The target is an HD-GYP domain-containing protein from Agathobacter rectalis.

Target sequence: MPLIESLGIESVIVEDPYENYESPNSIVDPAIFDKYVEKVRRLMESHIYHDGKSLKEFEIIANDIVHDINDMPYDVIVDIKESNSDLYEHTVMVTLLSVLVARKLKLDEKRKYNIAVGCLLHDIGLRFIVTRYKNRDFSNANPAELFEYKKHTILGYSALDEESWIAPISMKMVLSHHENMAGTGFPMKQKNKELECRIIQACDAFDSLISGMECKRICVQEAINQIKENNGKLMLHNRLNLMLDKNISILQVI

Starting nanobody sequence, numbered sequentially: EVQLVESGGGLVQPGGSLRLSCAASGFVFMFYDFSWVRQAPGKGLEWIGRINFDGSTYYNPSLKSLVTISRDNSKNTLYLQMNSLRAEDTATYYCARISVITNTPRYWGQGTTVTVSS

Structure prediction before any mutation:
């Protein structure tokens, strides 16, 4: 009998710091999230419709996101239960998730900034393909449609080549955000060693799965299970695997 | 820096064939689309064709049967094969890297001159 009483007392009180804590359902205040989405939409659509207007204003958004994430309570836990398949909402969510993961991994300010920039720009190549990228599910797409969609990583990289303010690692994030450690991703089938690349790969996959962005929507627990299976097969960086594996709650409760 | 250097030009007899090369450096060659363009003496620019990063090719209809564009990503080199050359094919031949944003040539080589003469 002592074991059951000890476990009951310890598990309820001592070993679960989240038990007495109601986690917020969003990383930032919904009003702040909506402001980021509108800023991203306005800048991206200005670039699209005004013939390559500069993307440099994304530096301001990236800095603002890093500052907002840095200002969160040190041990905050966010319980993310759902996401929206709108392209710009997806972009902001991936950015917030990735910067929060980077903060929890104790990456320095420059690396968090470079992650924010890469995340904000990661899908810019979609504007250059013939696609129905908004709210679409590719589970039934034919090979030609999939091939056209997969071009967006290279097209995004190439479109950003003349933006001298973008760090090389952010460019690599744009190119590689659909790669994985199994070498089965695209466009190069590379196993990226850079932590920045592995972070966006996990966070982009997570948000896409729970939002239905470009795939069949699934629940949070199943999305975490698929990311764990891919991590186990993909040989993600050991620290990121540990964080995702031990912190299904982190992606659920960041 | 982006560099494109054409070579393989020279004097060739009518009916002959010639292969031009374009050596690229300063960027990741396999990620980009390229065009070949030519300019006959005293004339404007004439588009020859395009090759995309996925290997797809597109040609000026008036030249389609006479030219072939290819690329070797392992050598960072673009090629233009020309057959059945005529005096009107005398021109300076340029390769160019296409801007993804504008979908038009952005970075040009210095050109290589082809003279078709008896």
């Amino acid at each position: 009998m002592p074991l059951i009483e000890s476990l009951g007392i310890e598990s309820v009180i001592v070993e679960d710091p989240y038990e007495n804590y109601e986690s917020p359902n969003s990383i930032v205040d919904p009003a702040i999230f909506d402001k980021y989405v509108e800023k991203v939409r306005r800048l991206m659509e200005s670039h699209i419709y005004h013939d390559g207007k500069s993307l440099k204003e994304f530096e301001i958004i990236a800095n603002d996101i890093v500052h907002d994430i840095n200002d969160m309570p040190y041990d905050v836990i966010v319980d993310i239960k759902e996401s929206n398949s709108d392209l710009y909402e997806h972009t902001v969510m991936v950015t917030l998730l990735s910067v929060l993961v980077a903060r929890k991994l104790k990456l320095d300010e420059k690396r968090k900034y470079n992650i924010a920039v890469g995340c904000l720009l990661h899908d810019i190549g979609l504007r250059f393909i013939v696609t129905r990228y908004k709210n679409r599910d590719f589970s039934n797409a034919n090979p030609a449609e999939l091939f056209e969609y997969k071009k967006h990583t290279i097209l995004g990289y190439s479109a950003l080549d003349e933006e001298s303010w973008i760090a090389p690692i952010s460019m690599k994030m744009v190119l590689s955000h659909h790669e994985n450690m199994a070498g089965t991703g695209f466009p190069m089938k590379q196993k990226n060693k850079e932590l920045e690349c592995r972070i966006i790969q996990a966070c982009d996959a997570f948000d896409s799965l729970i939002s239905g962005m470009e795939c069949k929507r699934i629940c949070v627990q199943e999305a975490i299970n698929q990311i764990k299976e891919n991590n186990g097969k993909l040989m993600l960086h050991n620290r990121l695997n540990l964080m995702l594996d031990k912190n299904i709650s982190i992606l659920q409760v960041i | 820096e982006v560099q494109l250097v054409e070579s393989g030009g020279g004097l060739v007899q009518p009916g002959g064939s010639l292969r031009l090369s374009c050596a690229a450096s300063g960027f990741v060659f396999m990620f980009y689309d390229f065009s070949w363009v030519r300019q006959a003496p005293g004339k404007g620019l004439e588009w020859i064709g395009r090759i995309n990063f996925d290997g797809s090719t597109y040609y000026n209809p008036s030249l389609k049967s006479l030219v072939t564009i290819s690329r070797d990503n392992s050598k960072n080199t673009l090629y233009l094969q020309m057959n059945s050359l005529r005096a009107e094919d005398t021109a300076t031949y340029y390769c160019a890297r296409i801007s993804v944003i504008t979908n038009t040539p952005r970075y040009w080589g210095q050109g290589t001159t082809v003279t078709v003469s008896s």

All structures here are computed, and every binding outcome is inferred from them rather than measured.

## Design 1: I101→W

The change I101→W, in the binder's CDR3, is predicted to be strongly advantageous. Isoleucine contacts only target A159. Tryptophan keeps that contact, extends to target I124, R127 and F128, and forms a hydrogen bond with the A159 backbone. The larger ring probably covers surface that isoleucine cannot reach, while adding a donor for a polar contact. This design becomes the parent.

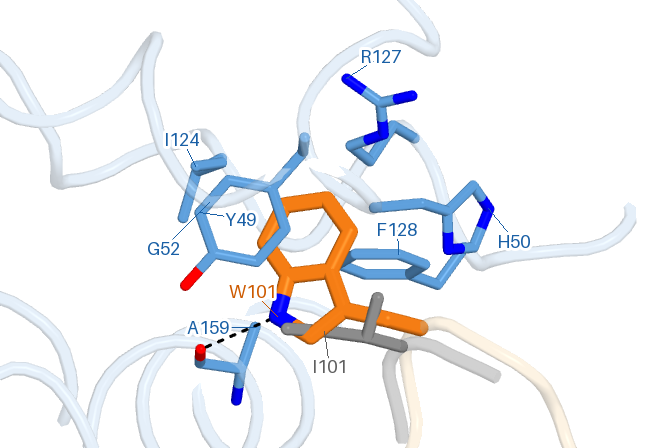
I101→W near target I124, R127, F128 and A159, with the old side chain in gray, the new in orange and target residues in blue. The close-ups each come from a single predicted structure, whose polar contacts are dashed; the description keeps to bonds found in a majority of the models.

## Design 2: M30→Q

In CDR1, M30→Q is predicted to be tolerated, with no clear gain or loss. Methionine rests against target M188, whereas the more polar glutamine only grazes it, which suggests that this contact contributes little. The parent keeps M30.

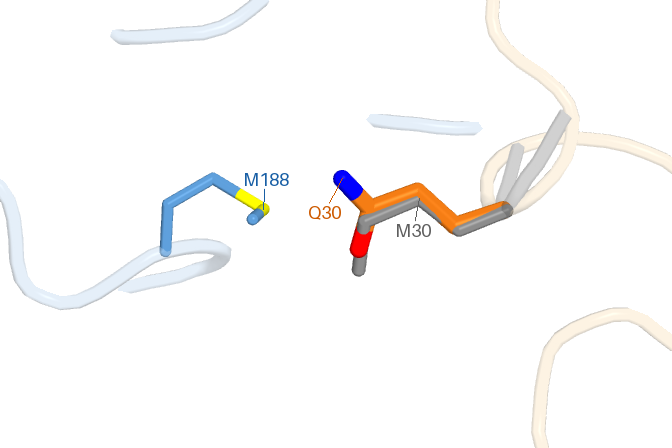
M30→Q beside target M188.

## Design 3: W101→R

With W101→R, the nanobody is expected to be a stronger binder. Arginine gives up the ring's contacts with target I124, R127 and F128 and its hydrogen bond to A159. It instead lies against target L55 and A159, hydrogen-bonds to the K53 backbone and forms a salt bridge with E163. Pairing a long, positive side chain with these acceptors appears to outweigh the lost aromatic packing. R101 is carried forward.

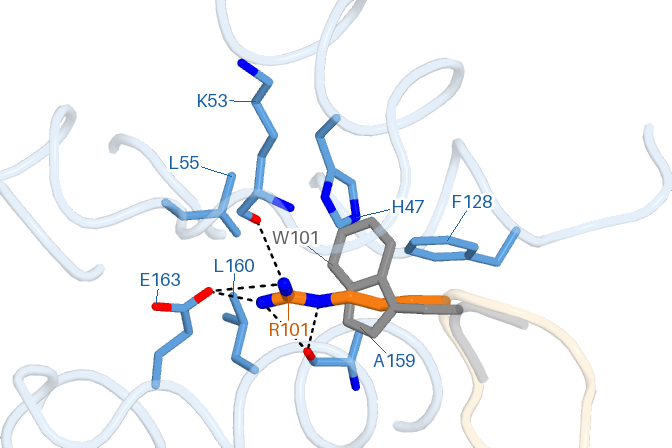
W101→R among target K53, L55, A159 and E163.

## Design 4: R106→K

The CDR3 change R106→K is predicted to be tolerated, leaving binding about level. Lysine preserves the salt bridge to target E162 and adds contact with target D51, while binder Y32 loses its packing against target D161. Either positive side chain seems adequate here, and the parent retains R106.

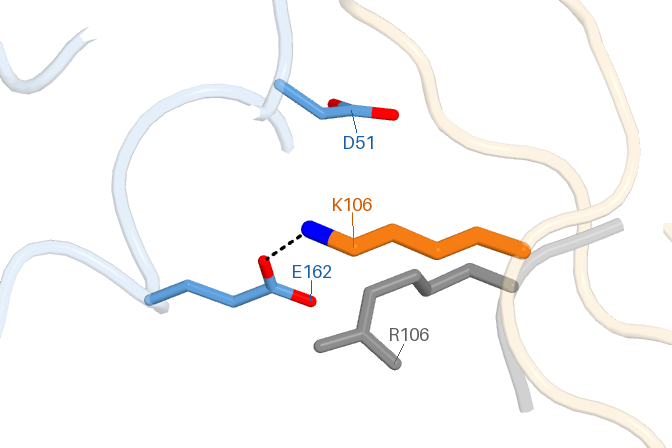
R106→K with target D51 and E162.

## Design 5: Y32→E and F53→W

Together, Y32→E in CDR1 and F53→W in CDR2 are predicted to be severely damaging. In the parent, Y32 contacts target S158 and hydrogen-bonds to D161, and F53 sits against target K151, I154 and L155. The variant cannot be placed reliably on the target. Glutamate may be repelled by target D161, or tryptophan may be too bulky, but the effects cannot be separated. Neither change is kept.

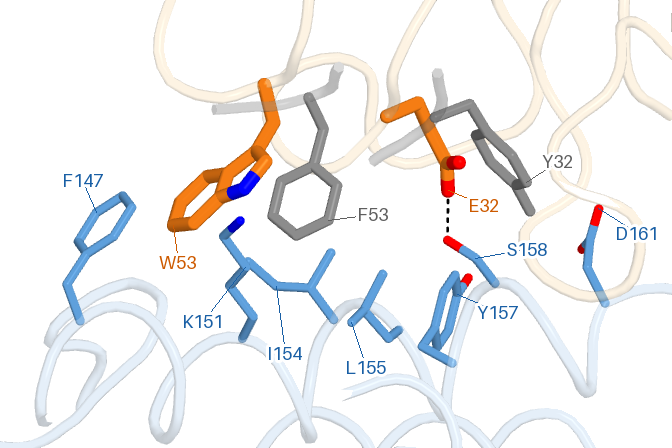
Y32→E and F53→W with target K151, I154, L155, S158 and D161.

## Design 6: F31→D and V100→W

Combining F31→D in CDR1 with V100→W in CDR3 is expected to give a far weaker binder. The parent's F31 lies against target I154, Y157, L175 and M188, and its backbone hydrogen-bonds to S158. Binder V100 fits against target F128, L155, S158 and A159. No dependable arrangement emerges for the variant. A charge on the first nonpolar patch, crowding on the second, or both could be responsible. The parent stands.

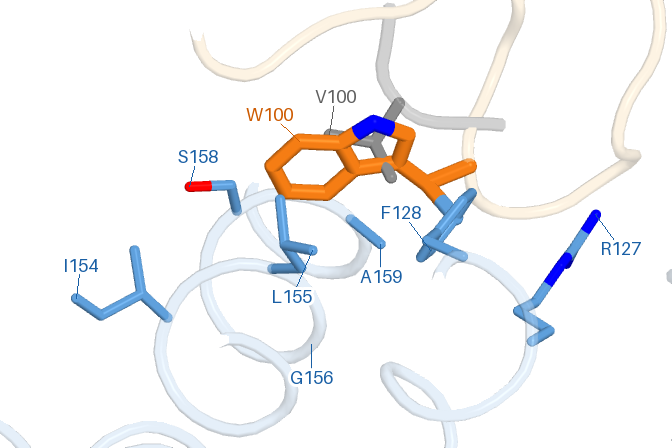
V100→W with target F128, L155, S158 and A159.

## Design 7: F31→W

On its own, F31→W is predicted to be severely damaging. Phenylalanine's fit against target I154, Y157, L175 and M188 gives way to a complex too uncertain for contacts to be assigned. Tryptophan is also aromatic and largely nonpolar, so the site probably selects for size and shape as well as hydrophobicity. F31 stays.

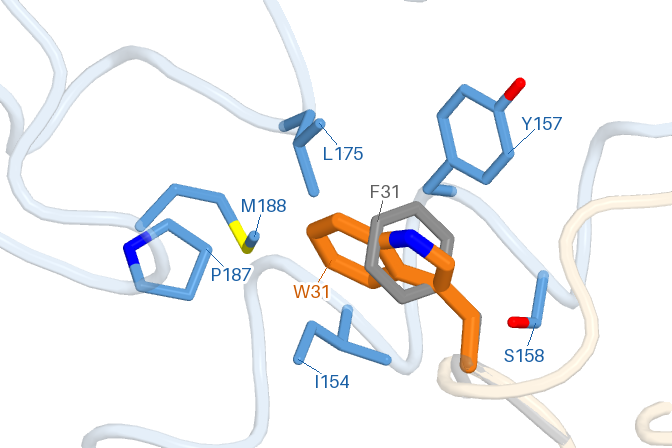
F31→W, laid onto the parent's pose, with target I154, Y157, L175 and M188.

## Design 8: V100→G

The V100→G design is expected to be a much weaker binder. Valine packs against target F128, L155, S158 and A159, whereas glycine loses L155 and only brushes the others and E162. Binder F31 also loses its backbone hydrogen bond to target S158, and binder R101 lets go of target K53 and A159. New polar links from binder S99 and R101 to target E162 do not compensate. Valine likely both fills space and steadies the loop, and it is retained.

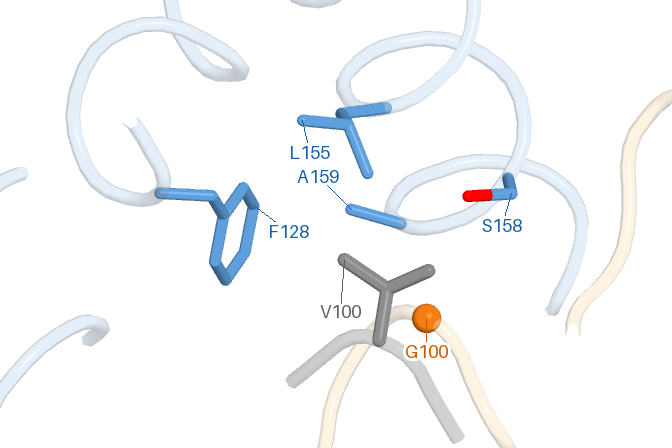
V100→G beside target F128, L155, S158 and A159.

## Design 9: R101→V

R101→V is predicted to be highly damaging. Valine touches target H47, G52 and A159, but the salt bridge to E163, the hydrogen bond to the K53 backbone and the contact with L55 are gone. Like the starting isoleucine, it presumably lacks the reach and hydrogen-bond donors that tryptophan and arginine offer. The parent keeps R101.

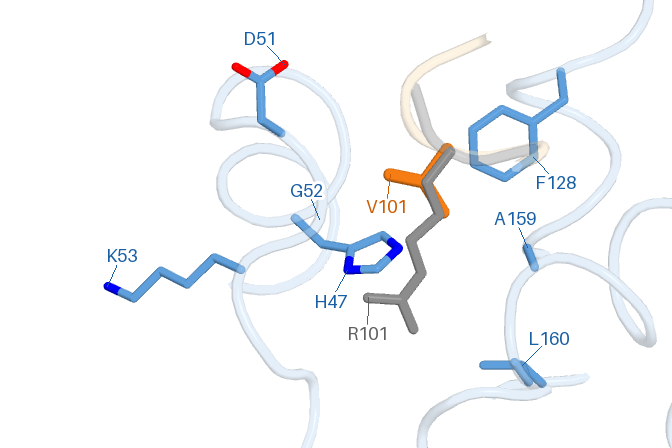
R101→V with target H47, G52, K53 and A159.

## Design 10: F31→E and R101→F

A nanobody carrying F31→E and R101→F is expected to be a far weaker binder. Its position on the target is unresolved, so only the parent's contacts offer clues. Glutamate would bring charge to the nonpolar patch around target I154 and L175, and phenylalanine cannot replace arginine's bonds to target K53 and E163. Either could explain the loss, and neither is adopted.

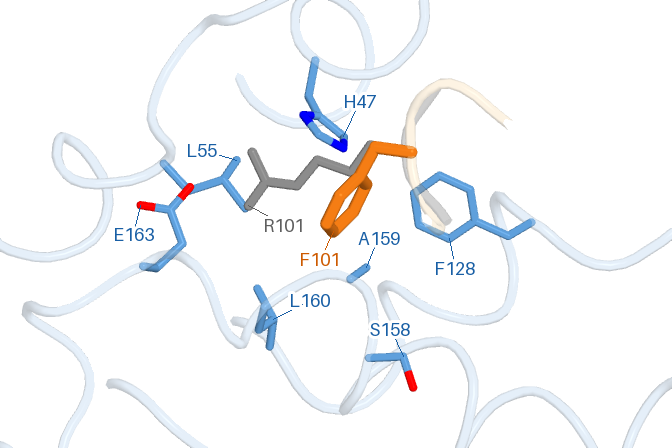
R101→F, laid onto the parent's pose, with target L55, F128, A159 and E163.

## Design 11: F31→W and R101→N

The pair F31→W and R101→N is predicted to be severely damaging, and again yields no trustworthy complex. F31→W alone produces such a loss in design 7, so little can be learned about asparagine, although it cannot form arginine's salt bridge with target E163. The parent is unchanged.

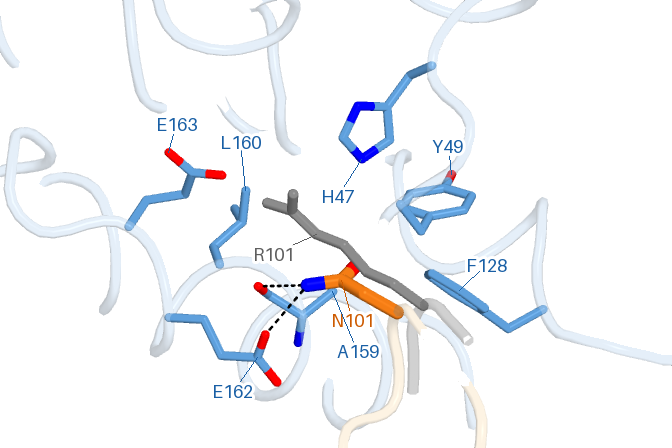
R101→N with target H47, F128, A159 and E163.

## Design 12: M30→Q and Y32→F

In CDR1, M30→Q with Y32→F is predicted to be advantageous. Glutamine again loosens the contact with target M188. Phenylalanine keeps tyrosine's packing against target S158 and D161 without the hydrogen bond to D161, and binder D54 loses its packing against target K151. These contacts do not explain the gain. M30→Q was neutral in an earlier parent, which points tentatively to Y32→F, but that change is not tested alone. Both pass into the new parent.

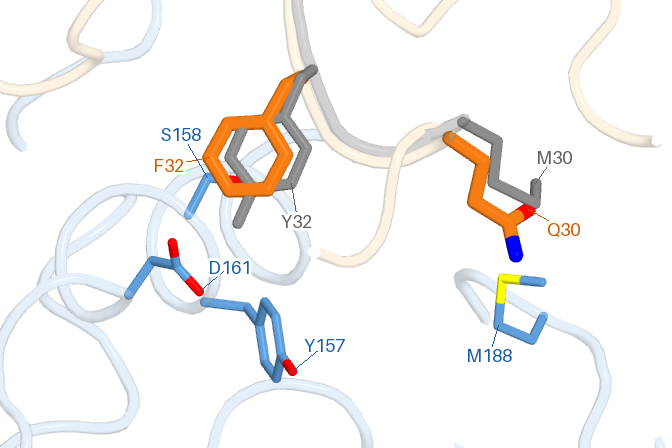
M30→Q and Y32→F with target Y157, S158, D161 and M188.

## Design 13: F53→P

In CDR2, F53→P is expected to produce a much weaker binder. Phenylalanine spans target K151, I154 and L155, whereas proline makes no persistent contact. The neighbouring binder residue D54 also loses its contact with target F147 and its salt bridge to K151. Proline removes the aromatic surface and restricts the backbone, either of which may disengage the loop. F53 is kept.

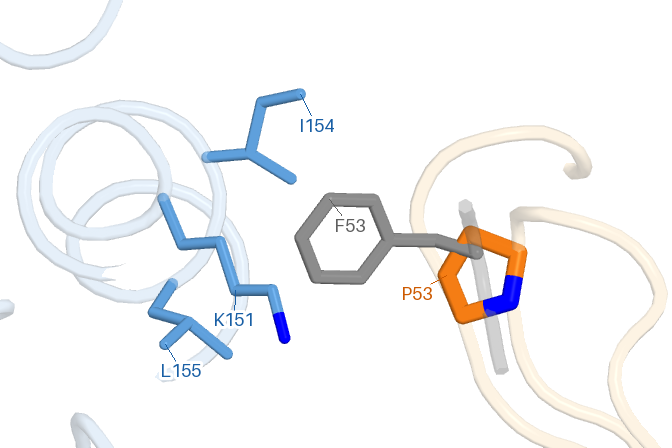
F53→P beside target K151, I154 and L155.

## Design 14: R101→T and T104→S

The CDR3 changes R101→T and T104→S are predicted to be damaging. In this parent, R101 hydrogen-bonds to the backbone of target H47, I48, H50 and K53, lies against I48, F128 and A159, and pairs with E163. Threonine in its place reaches only target H47. At binder position 104, serine loses a glancing contact with target D51. Losing arginine is the likelier cause, though the changes are not separated, and neither is kept.

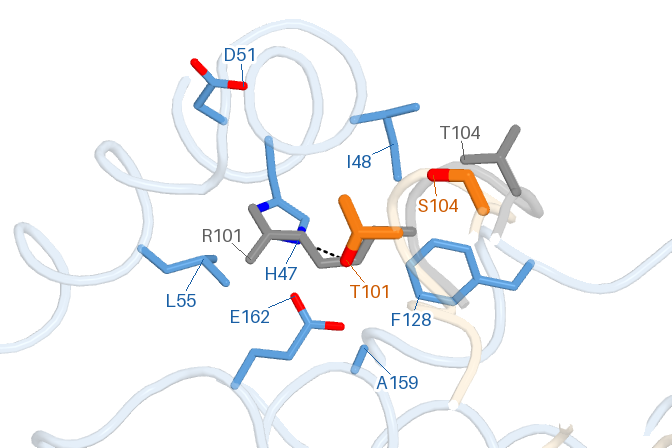
R101→T and T104→S with target H47, I48, D51, F128 and A159.

## Design 15: V28→L and Y107→P

With V28→L in CDR1 and Y107→P in CDR3, the design is expected to be a weaker binder. Leucine meets target Y157 as valine does. Proline loses tyrosine's packing and hydrogen bond with target E162, and binder D54 loses contact with target F147. This pattern casts suspicion on proline without clearing leucine. Both changes are dropped.

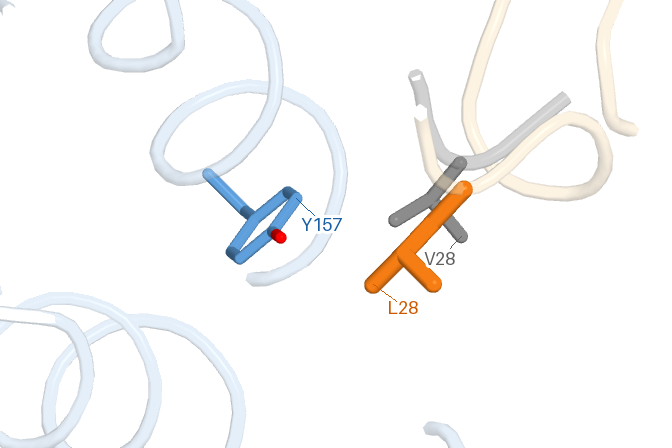
V28→L beside target Y157.

## Design 16: F53→Y

F53→Y is predicted to be highly damaging. Tyrosine keeps the contact with target I154 but loses K151 and L155, and binder D54 no longer touches target F147 or forms a salt bridge with K151. The added hydroxyl may be hard to accommodate against this helix, shifting the ring and its neighbour. The parent retains F53.

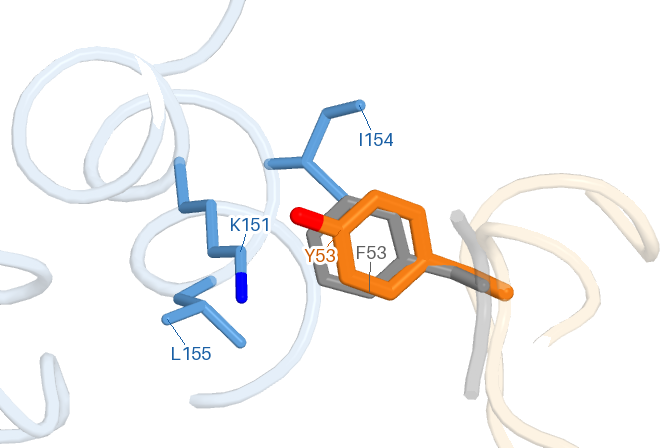
F53→Y beside target K151, I154 and L155.

## Final design and target preferences

Design 12 ranks highest and is expected to be a far stronger binder than the starting nanobody, from which it differs by M30→Q, Y32→F and I101→R.

Final sequence: EVQLVESGGGLVQPGGSLRLSCAASGFVFQFFDFSWVRQAPGKGLEWIGRINFDGSTYYNPSLKSLVTISRDNSKNTLYLQMNSLRAEDTATYYCARISVRTNTPRYWGQGTTVTVSS

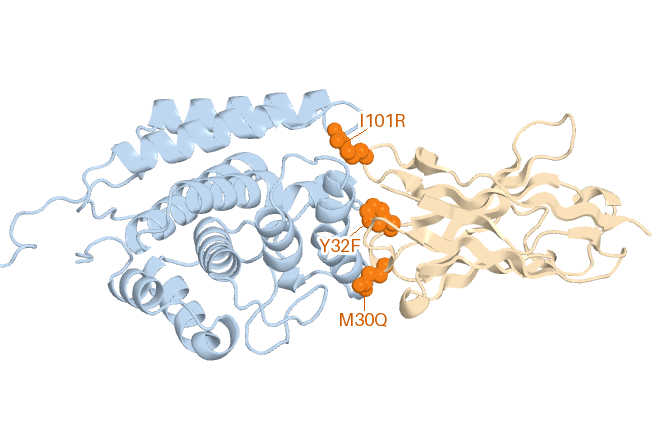
The final complex, with the target in pale blue, the binder in pale orange and side chains that differ from the start as orange spheres.

The predictions favor closely fitted nonpolar side chains along the target helix spanning K151 to D161: phenylalanine at binder positions 31 and 53, and valine at 100. At binder position 32, phenylalanine serves without a hydroxyl, while position 30 accepts methionine or glutamine.

Beside this core, the predictions favor arginine at binder position 101, which reaches both the backbone of the target's H47–K53 segment and E163. Complementary charges complete the modelled interface, with binder D54 facing target K151, binder R97 facing target D161, and arginine or lysine at binder position 106 facing target E162, which binder Y107 also contacts.

The predictions disfavor tryptophan at binder position 31, tyrosine or proline at 53, glycine at 100 and short side chains at 101. Acidic residues at 31 or 32, tryptophan at 53 or 100, phenylalanine at 101 and proline at 107 also warrant caution, although they appear only in paired changes.